The target was an RNA-binding S4 domain-containing protein from Rhodospirillales.

Target sequence: MEALRIDKWLWFARFCKSRSLAQHLLAEGGVILNERPVVKASATVRSGDELIFRQGRAWRRVLVLDLGHRRGPAPEAQGLYRELAAPEAATDPWEWPPALPFPTSDSPPGGTRRKP

Starting antibody Fv, numbered sequentially along each chain: VH: DVKLVESGGGLVKLGGSLKLSCAASGFTFDEYSMSWVRQTPEKRLELVATITLLGTNTYHPDTMKGRFTISRDNAKNTLYLQMSSLKSEDTALYYCARKQGPFLLAIGYWGQGTTLTVSS VL: DVVMTQTPLSLPVSLGDPASISCRSSQSLLLSNGYTELHWYLQKPGQSPKLLIYKVSKRASGVPDKFSGSGSGTDFTLKISRVEAEDQGVYFCSQNLYDPTTFGGGTKLEIK

Predicted starting complex, target first:
Amino acid sequence: MEALRIDKWLWFARFCKSRSLAQHLLAEGGVILNERPVVKASATVRSGDELIFRQGRAWRRVLVLDLGHRRGPAPEAQGLYRELAAPEAATDPWEWPPALPFPTSDSPPGGTRRKP
Amino acid sequence: DVKLVESGGGLVKLGGSLKLSCAASGFTFDEYSMSWVRQTPEKRLELVATITLLGTNTYHPDTMKGRFTISRDNAKNTLYLQMSSLKSEDTALYYCARKQGPFLLAIGYWGQGTTLTVSS
Amino acid sequence: DVVMTQTPLSLPVSLGDPASISCRSSQSLLLSNGYTELHWYLQKPGQSPKLLIYKVSKRASGVPDKFSGSGSGTDFTLKISRVEAEDQGVYFCSQNLYDPTTFGGGTKLEIK
């Protein structure tokens, strides 16, 4: 059964702007795979897996339909998943990290955006 | 009102098998993961199994692997636990459990439980 | 497995007095942004468990503000500001950050 790193899949599916942002999301408990929090940055997904994760100011729950092979245009990315629930607002303080004073290795300086 | 009603418990001999059921109502069943949690005679709580919304993935702690199988029938709003090779330490009150919300991991709702007694 | 150790095992309390229950985990439950999956349940006599506090300090729906949770890392506390007869039962802490989900051994609170 084929597997892909979750950080790469989140990037392919356009839920994260970079793999590094996806890795930070994993490290802070922002991804749940099949009802279990993901704590390893190297964790993988397969087609048929269910994910809960933060995207911006919302929690998303999706079914992984396809692993993909690249970060393609939005219509291609939308074919990688199916929504399992309506997005729900992420209101906890730990879901709104403070703005970084300097860019991280995964974001350009002019494009840094605080994730809610 | 969320309602979880377990059934199928009883007295079973060592090495025997039993299937538990949980009838769910008051919520959209296929939007929530479900779990079985048991309470031993010593009152200890232990996770037995968890199943995802569509039933495509299940989790059993190592002590339950190979002996217990969780499943669900989303058309019937029913959760199941197939148990086999039963041991005396499996004697417990078995609860059907639902998460607090669709994006929360804490268990928020418990049934009343069904008792399994394993005798020699 | 993460072992959850509760103290005390038995807690007799005079009506109207405060109560405090401790829960310690065998490994840290703290992630980089403060995320912690540490929960408290109350099982009243003859009833199934009910969620009291989730994510360390958040009260579940309908739970009075006399219940408060605190702690970080490995040490967590549930406090009850004034104990009433309906607060009697067994209190359990639980973590589900690491597989498998585990529960503390329980603290029985009784009015003396």
């Amino acid at each position: 059964m084929e597997a892909l790193r979750i950080d790469k899949w989140l990037w392919f599916a356009r839920f994260c702007k970079s793999r590094s942002l996806a890795q930070h999301l994993l490290a802070e408990g922002g991804v749940i795979l099949n009802e279990r929090p993901v704590v390893k940055a190297s964790a993988t997904v397969r087609s048929g897996d269910e994910l809960i994760f933060r995207q911006g100011r919302a929690w998303r729950r999706v079914l992984v339909l396809d692993l993909g092979h690249r970060r393609g245009p939005a219509p291609e990315a939308q074919g990688l998943y199916r929504e399992l629930a309506a997005p729900e607002a992420a209101t906890d303080p730990w879901e709104w990290p403070p703005a970084l004073p300097f860019p991280t290795s995964d974001s350009p300086p002019g494009g840094t955006r605080r994730k809610p | 009102d969320v309602k979880l009603v377990e059934s199928g418990g009883g007295l079973v001999k060592l090495g025997g098998s039993l299937k538990l059921s949980c009838a769910a109502s008051g919520f959209t069943f296929d939007e929530y993961s479900m779990s079985w949690v048991r309470q031993t005679p010593e009152k200890r709580l232990e996770l037995v199994a968890t199943i995802t919304l569509l039933g495509t993935n299940t989790y059993h702690p190592d002590t339950m692997k190979g002996r217990f199988t969780i499943s669900r029938d989303n058309a019937k709003n029913t959760l199941y636990l197939q148990m086999s090779s039963l041991k005396s330490e499996d004697t417990a009150l078995y609860y059907c459990a639902r998460k607090q919300g669709p994006f929360l991991l804490a268990i928020g709702y418990w049934g009343q439980g069904t008792t399994l007694t394993v005798s020699s | 497995d993460v072992v959850m150790t509760q103290t005390p095992l038995s807690l007799p309390v005079s009506l109207g007095d405060p109560a405090s229950i401790s829960c310690r985990s065998s490994q840290s439950l703290l992630l980089s942004n403060g995320y912690t999956e540490l929960h408290w349940y109350l099982q009243k006599p003859g009833q199934s468990p009910k969620l009291l506090i989730y994510k360390v300090s958040k009260r579940a729906s309908g739970v009075p503000d006399k219940f408060s949770g605190s702690g970080s890392g490995t040490d967590f506390t549930l406090k009850i500001s004034r104990v009433e007869a309906e607060d009697q039962g067994v209190y359990f802490c639980s973590q589900n950050l690491y597989d498998p989900t585990t529960f503390g051994g329980g603290t029985k609170l009784e009015i003396k």

Every structure and ranking here is a computed prediction, and no affinity was measured.

The first trial mutated heavy-chain Thr52 to Lys and light-chain Asn96 to Ser, and it ranked far lower than its parent, the starting design. Thr52 had rested against the target's Asn34 and Glu50, whereas lysine kept only Asn34. The antibody shifted, and heavy-chain Leu54 lost its backbone hydrogen bond to Glu50. Lysine may have been too long here, although Ser96 could also have contributed.

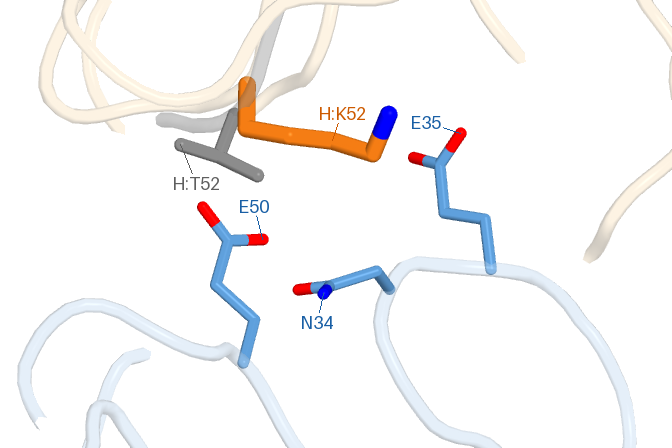
Heavy-chain Thr52 to Lys, with the old side chain gray, the new one orange, and target Asn34, Glu35 and Glu50 blue. In every panel, a dashed line is a polar contact in that particular model; the description keeps to bonds found in a majority of the models.

Trial 2 changed heavy-chain Phe103 to Trp and Leu105 to Ala, and came out far behind, with no reliable binding pose predicted. In the parent, Phe103 lay against target Ile52, Trp59, Arg60, Arg61 and Glu88, while Leu105 covered Ile32 and Pro37. Crowding one site while emptying the other was a plausible cause.

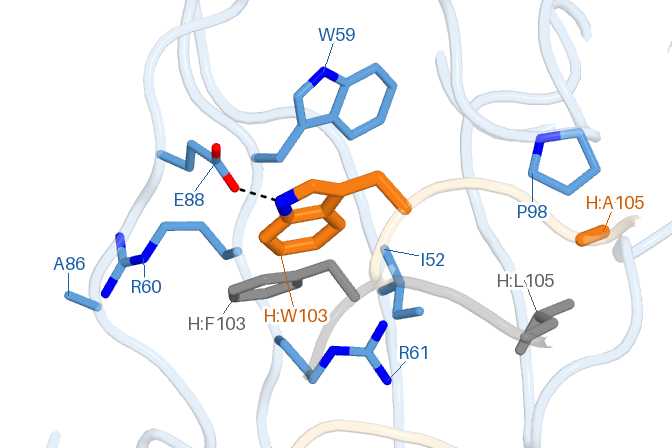
Heavy-chain Phe103 to Trp and Leu105 to Ala, with target Ile52, Trp59, Arg60 and Arg61.

Trial 3 combined heavy-chain Leu53 to Trp, Leu54 to Arg and Phe103 to Tyr with light-chain Tyr35 to Ser. It ranked far lower. Tyr103 hydrogen-bonded to target Glu88 but left Arg60 and Arg61. Arg54 lost leucine's contacts with target Glu50 and Leu63, and Ser35 gave up Gly29 and Trp94 for Trp96. The new contacts apparently did not make up for the old ones.

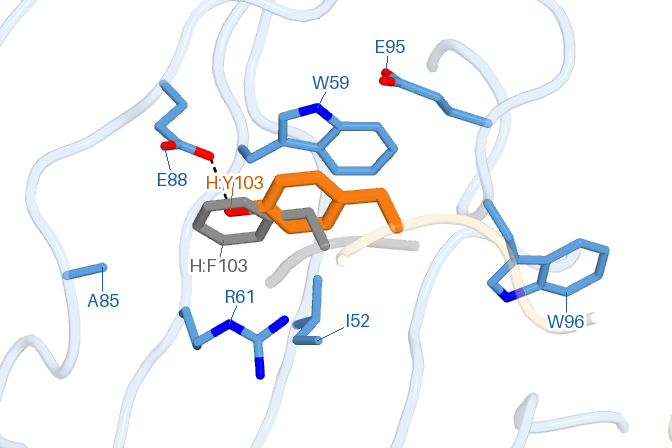
Heavy-chain Phe103 to Tyr, with target Ile52, Trp59, Glu88 and Trp96.

In trial 4, mutating heavy-chain Leu105 to Phe and light-chain Gly34 to Val put the design ahead in the prediction, and it became the parent. The pose shifted, and Phe105 kept target Ile32 while exchanging Pro37 for Glu35 and Ile52. Val34 reached target Glu95 and Pro97, where glycine had made no lasting contact. Either larger side chain could have helped by burying more nonpolar surface.

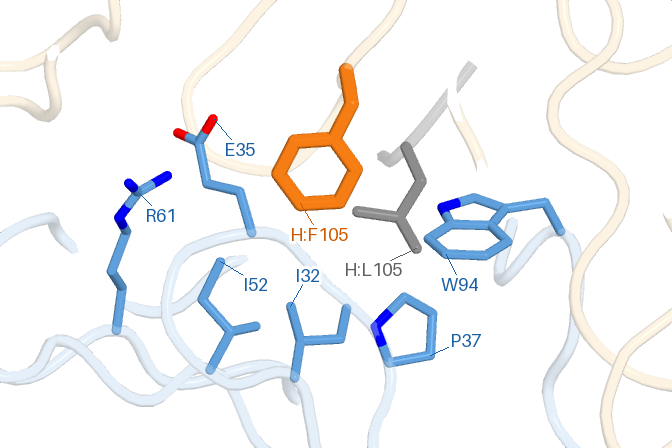
Heavy-chain Leu105 to Phe, with target Ile32, Glu35, Pro37 and Ile52.

Trial 5 changed light-chain Ser32 to Thr and Tyr35 to Trp. It ranked about level, so the parent stayed. Thr32 settled against target Val39, which serine had only grazed. Trp35 kept tyrosine's hydrogen bond to the target's Gly29 backbone and its packing on Gly29, Ile32 and Pro37, and added Trp59. The extra contact brought no clear benefit.

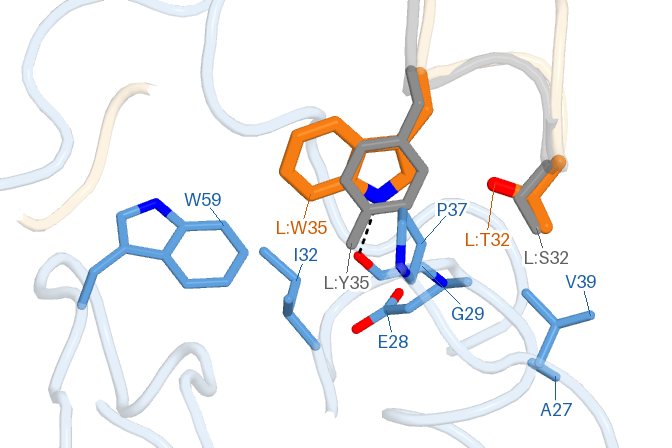
Light-chain Tyr35 to Trp and Ser32 to Thr, with target Gly29, Ile32, Val39 and Trp59.

Heavy-chain Leu53 to Phe and light-chain Tyr98 to Val, paired in trial 6, ranked far lower. Phe53 added target Glu50 and Leu84 to leucine's contact with Arg61, and light-chain position 98 only brushed Arg36 in either form. Light-chain Lys58 lost its salt bridge to target Asp92, but the contacts did not readily explain so large a fall.

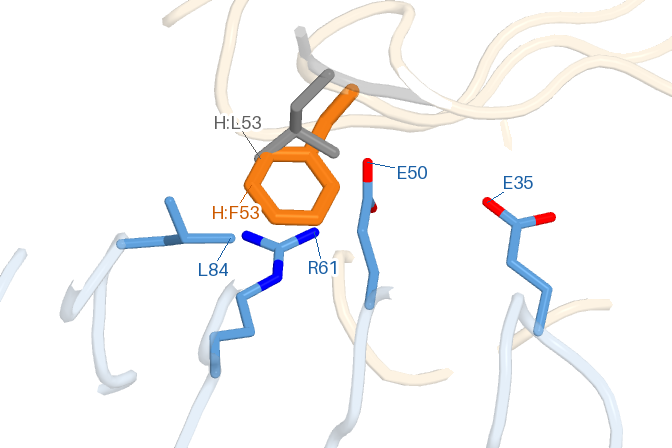
Heavy-chain Leu53 to Phe, with target Glu50, Arg61 and Leu84.

Trial 7 made four light-chain mutations: Ser32 to Thr, Tyr35 to Trp, Thr36 to Val and Asn96 to Asp. The design ranked higher and became the parent. Trp35 again reached target Trp59, Thr32 lay against Glu28 and Gly29, and Val36 made a new nonpolar contact with Trp94. Asp96 lost asparagine's backbone hydrogen bond to target Arg36. Since the first two mutations had been neutral in trial 5, the gain seemed to need Val36, Asp96 or both.

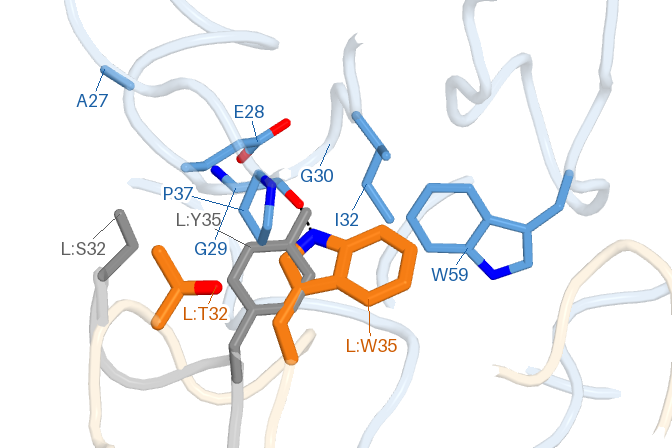
Light-chain Tyr35 to Trp and Ser32 to Thr, with target Glu28, Gly29, Ile32 and Trp59.

With heavy-chain Leu104 to Asn and light-chain Val34 to Met, trial 8 came out ahead, and both mutations were carried forward. Neither residue at heavy-chain 104 touched the target consistently. Met34 kept target Trp59 and traded Glu95 and Pro97 for Glu28 and Gly29, while light-chain Trp35 left Gly29 and Pro37 and gained Ile52. Flexible methionine may have fitted this surface better than branched valine, though an indirect effect of Asn104 remained possible.

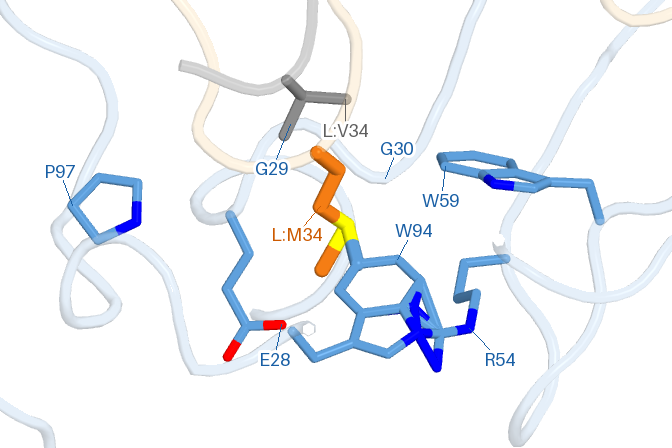
Light-chain Val34 to Met, with target Glu28, Gly29, Trp59 and Pro97.

Trial 9 mutated heavy-chain Phe105 to Tyr and light-chain Lys58 to Arg, and fell far behind. Tyr105 kept target Glu35 but left Ile52 for Ile32 and Pro37, perhaps because its hydroxyl suited the nonpolar site poorly. Arg58 preserved the positive charge yet failed to reproduce lysine's salt bridge to target Asp92.

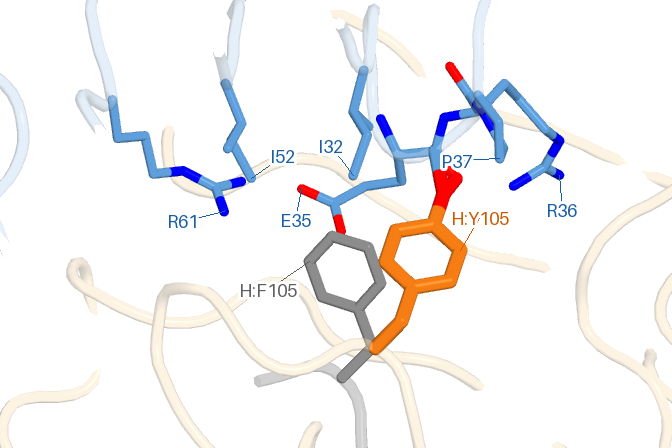
Heavy-chain Phe105 to Tyr, with target Ile32, Glu35, Pro37 and Ile52.

Trial 10 joined heavy-chain Leu53 to Asp and Phe103 to Leu with light-chain Trp35 to Phe and Asp96 to Phe. It ranked far lower. In a shifted pose, Leu103 retained only Trp59 of phenylalanine's target partners, and Phe35 lost Ile32, Ile52 and Trp59. Asp53 paired with target Arg61 but sat near the like-charged Glu50. Phe96 removed a salt bridge to target Arg36 that Asp96 had formed in this parent. Any of these changes could have been costly.

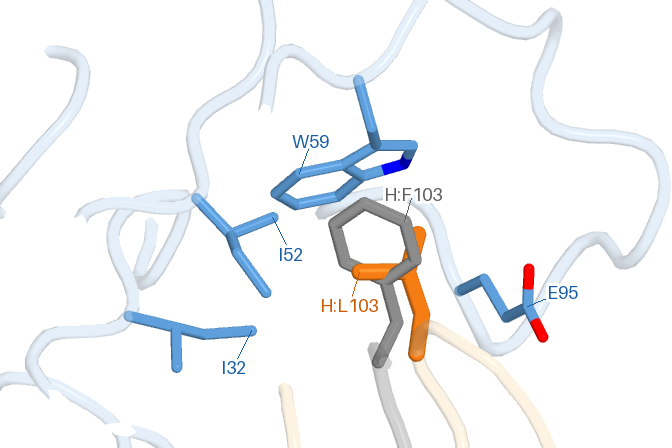
Heavy-chain Phe103 to Leu, with the old binder laid onto the new pose, beside target Ile32, Ile52, Trp59 and Glu95.

In trial 11, heavy-chain Phe103 to Met and light-chain Asp99 to Glu left the design behind its parent. Glu99 preserved the salt bridge to target Arg36. Met103 kept most of phenylalanine's partners but lost Ile52 and Ala85, suggesting that a flexible chain filled this site less well than a flat ring.

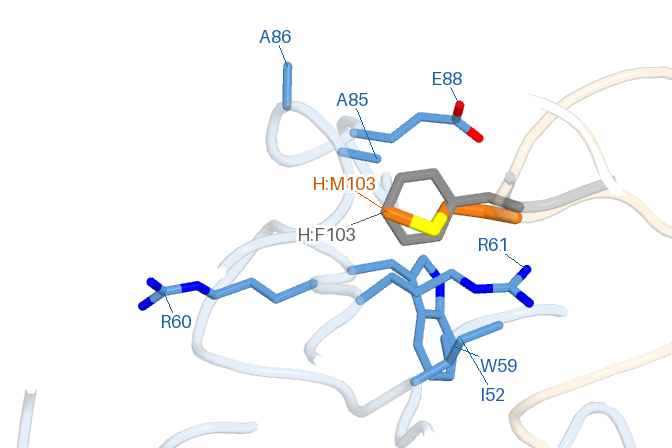
Heavy-chain Phe103 to Met, with target Ile52, Trp59, Arg61 and Ala85.

Trial 12, heavy-chain Phe105 to Leu with light-chain Leu30 to Phe, ranked lower. Light-chain position 30 made no persistent target contact before or after. Leu105 kept target Glu35 but exchanged Ile52 for Ile32, and heavy-chain Thr56 lost its hydrogen bond to Glu50. The smaller side chain at 105 was the likelier cause.

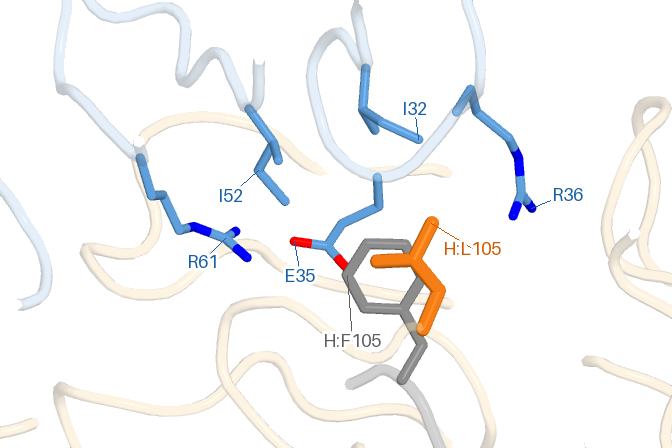
Heavy-chain Phe105 to Leu, with target Ile32, Glu35 and Ile52.

Trial 13 introduced heavy-chain Phe103 to Trp together with light-chain Trp35 to Phe, Leu97 to Trp and Asp99 to Tyr. It came out far behind, and the prediction could not place the antibody with confidence. The mutations altered both rings that had met target Ile52 and Trp59, enlarged the residue on Pro37, and removed a charge paired with Arg36. Trp103 was shared with trial 2, but was never tested alone.

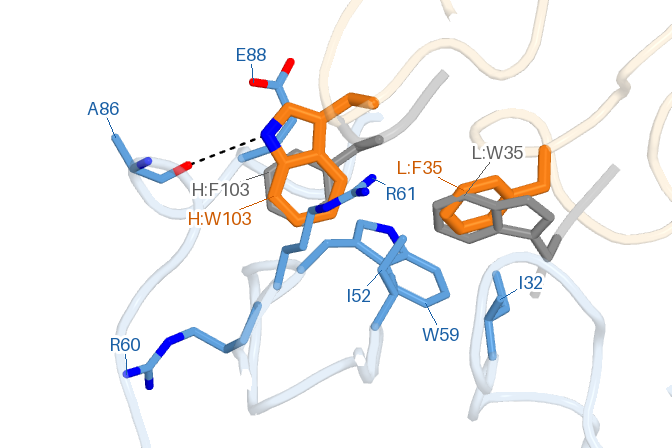
Heavy-chain Phe103 to Trp and light-chain Trp35 to Phe, with target Ile32, Ile52, Trp59 and Arg61.

Mutating heavy-chain Phe105 to His and light-chain Thr32 to Tyr in trial 14 gave a far lower rank. His105 hydrogen-bonded to the target's Glu35 backbone but lost Ile52. Tyr32 reached beyond threonine's Gly29 contact to bond with the backbone of target Leu26 and Val38. The pose moved, however, costing heavy-chain Pro102 its backbone bond to Arg61 and bringing heavy-chain Glu31 near the like-charged Glu88. These losses probably outweighed the new bonds.

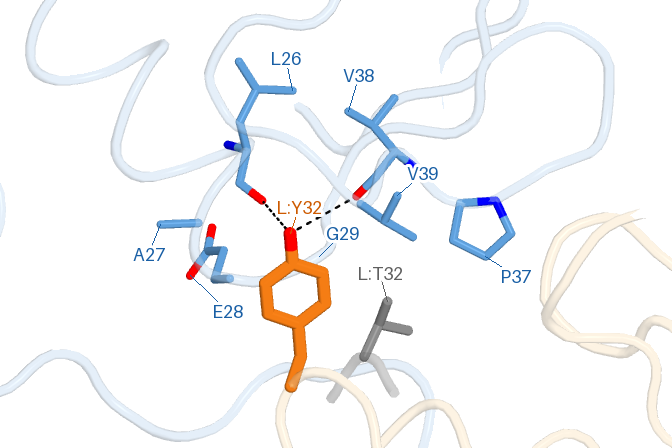
Light-chain Thr32 to Tyr, with target Leu26, Glu28, Gly29 and Val38.

Trial 15 changed heavy-chain Phe105 to Arg and light-chain Met34 to Phe, and it ranked far lower. Arg105 lost target Ile52 and bonded to the backbone of Glu35 without forming a salt bridge. Phe34 kept target Trp59 but moved from Glu28 and Gly29 to Gly30 and Arg54. The antibody shifted, breaking the salt bridge from light-chain Asp96 to Arg36. A charge in a largely nonpolar site may have been partly responsible.

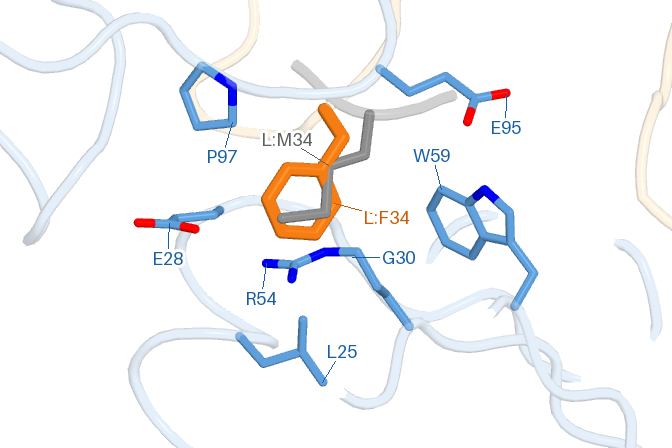
Light-chain Met34 to Phe, with target Glu28, Gly30, Arg54 and Trp59.

Light-chain Leu31 to Val and Tyr98 to Trp, in trial 16, came out roughly even with the parent and were not kept. The shorter Val31 drew back from target Val39, while Trp98 gained Pro37 and Val39, so the two effects may have cancelled. Light-chain Lys58 lost its salt bridge to Asp92 without an evident penalty.

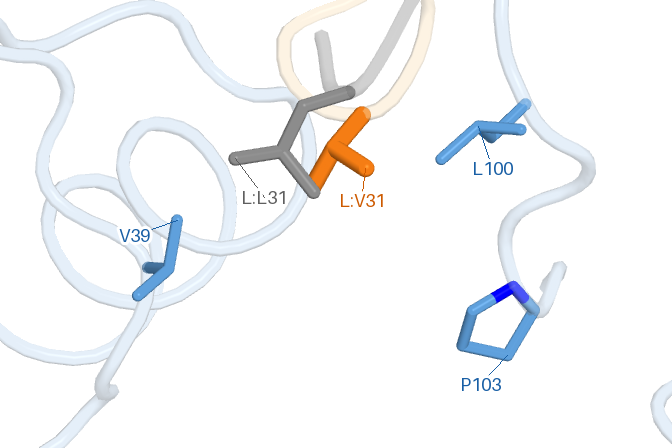
Light-chain Leu31 to Val, with target Val39, Leu100 and Pro103.

Trial 17 paired heavy-chain Phe105 to Leu with light-chain Thr101 to Pro, and ranked lower. Pro101 touched target Arg36 but could not supply threonine's hydrogen bond. Both Leu105 and heavy-chain Phe103 lost target Ile52. Leucine at 105 had now come out behind with two different companion mutations, strengthening the inference that phenylalanine suited the site better.

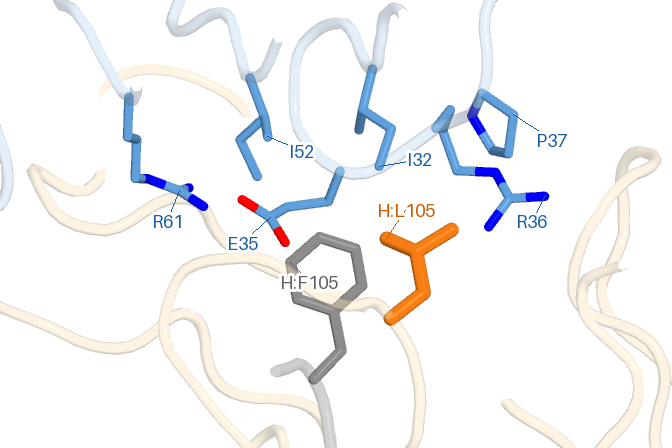
Heavy-chain Phe105 to Leu, with target Ile32, Glu35, Pro37 and Ile52.

The best design was therefore that of trial 8, which ranked far higher than the start and had a confidently predicted interface. It carried heavy-chain Asn104 and Phe105, and light-chain Thr32, Met34, Trp35, Val36 and Asp96.

Final sequence: VH: DVKLVESGGGLVKLGGSLKLSCAASGFTFDEYSMSWVRQTPEKRLELVATITLLGTNTYHPDTMKGRFTISRDNAKNTLYLQMSSLKSEDTALYYCARKQGPFNFAIGYWGQGTTLTVSS VL: DVVMTQTPLSLPVSLGDPASISCRSSQSLLLTNMWVELHWYLQKPGQSPKLLIYKVSKRASGVPDKFSGSGSGTDFTLKISRVEAEDQGVYFCSQDLYDPTTFGGGTKLEIK

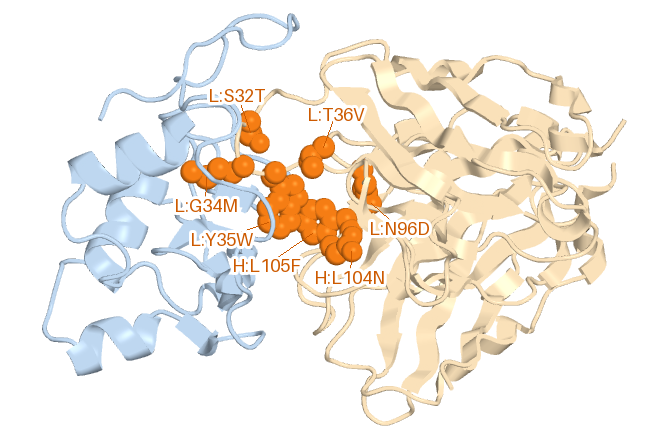
The final complex, with the target pale blue, the antibody pale orange, and side chains that differ from the start as orange spheres.

The predictions favored nonpolar packing around target Ile32, Ile52 and Trp59. Phenylalanine was preferred at heavy-chain 103 and 105, and every replacement of either ring ranked lower, though always alongside other mutations. Light-chain Met34 and Trp35 completed this cluster, although tyrosine at 35 had ranked about as well when compared in trial 5.

Around the cluster, the favored design matched the target's charges. Light-chain Asp96 and Asp99 paired with Arg36, supported by a hydrogen bond from Thr101, and heavy-chain Lys99 paired with Glu35. Heavy-chain Thr52 and Thr56 offered small hydroxyl-bearing side chains to Glu50, Asn57 bonded to Asn34, and the Pro102 backbone held Arg61. The salt bridge from light-chain Lys58 to Asp92 appeared more dispensable.

The predictions argued against polar or charged residues at heavy-chain 105, tryptophan or non-aromatic residues at 103, and large rings or an acid in place of Leu53. They also gave little reward for new hydrogen bonds that came with a loss of packing on target Ile52, Trp59 or Arg61.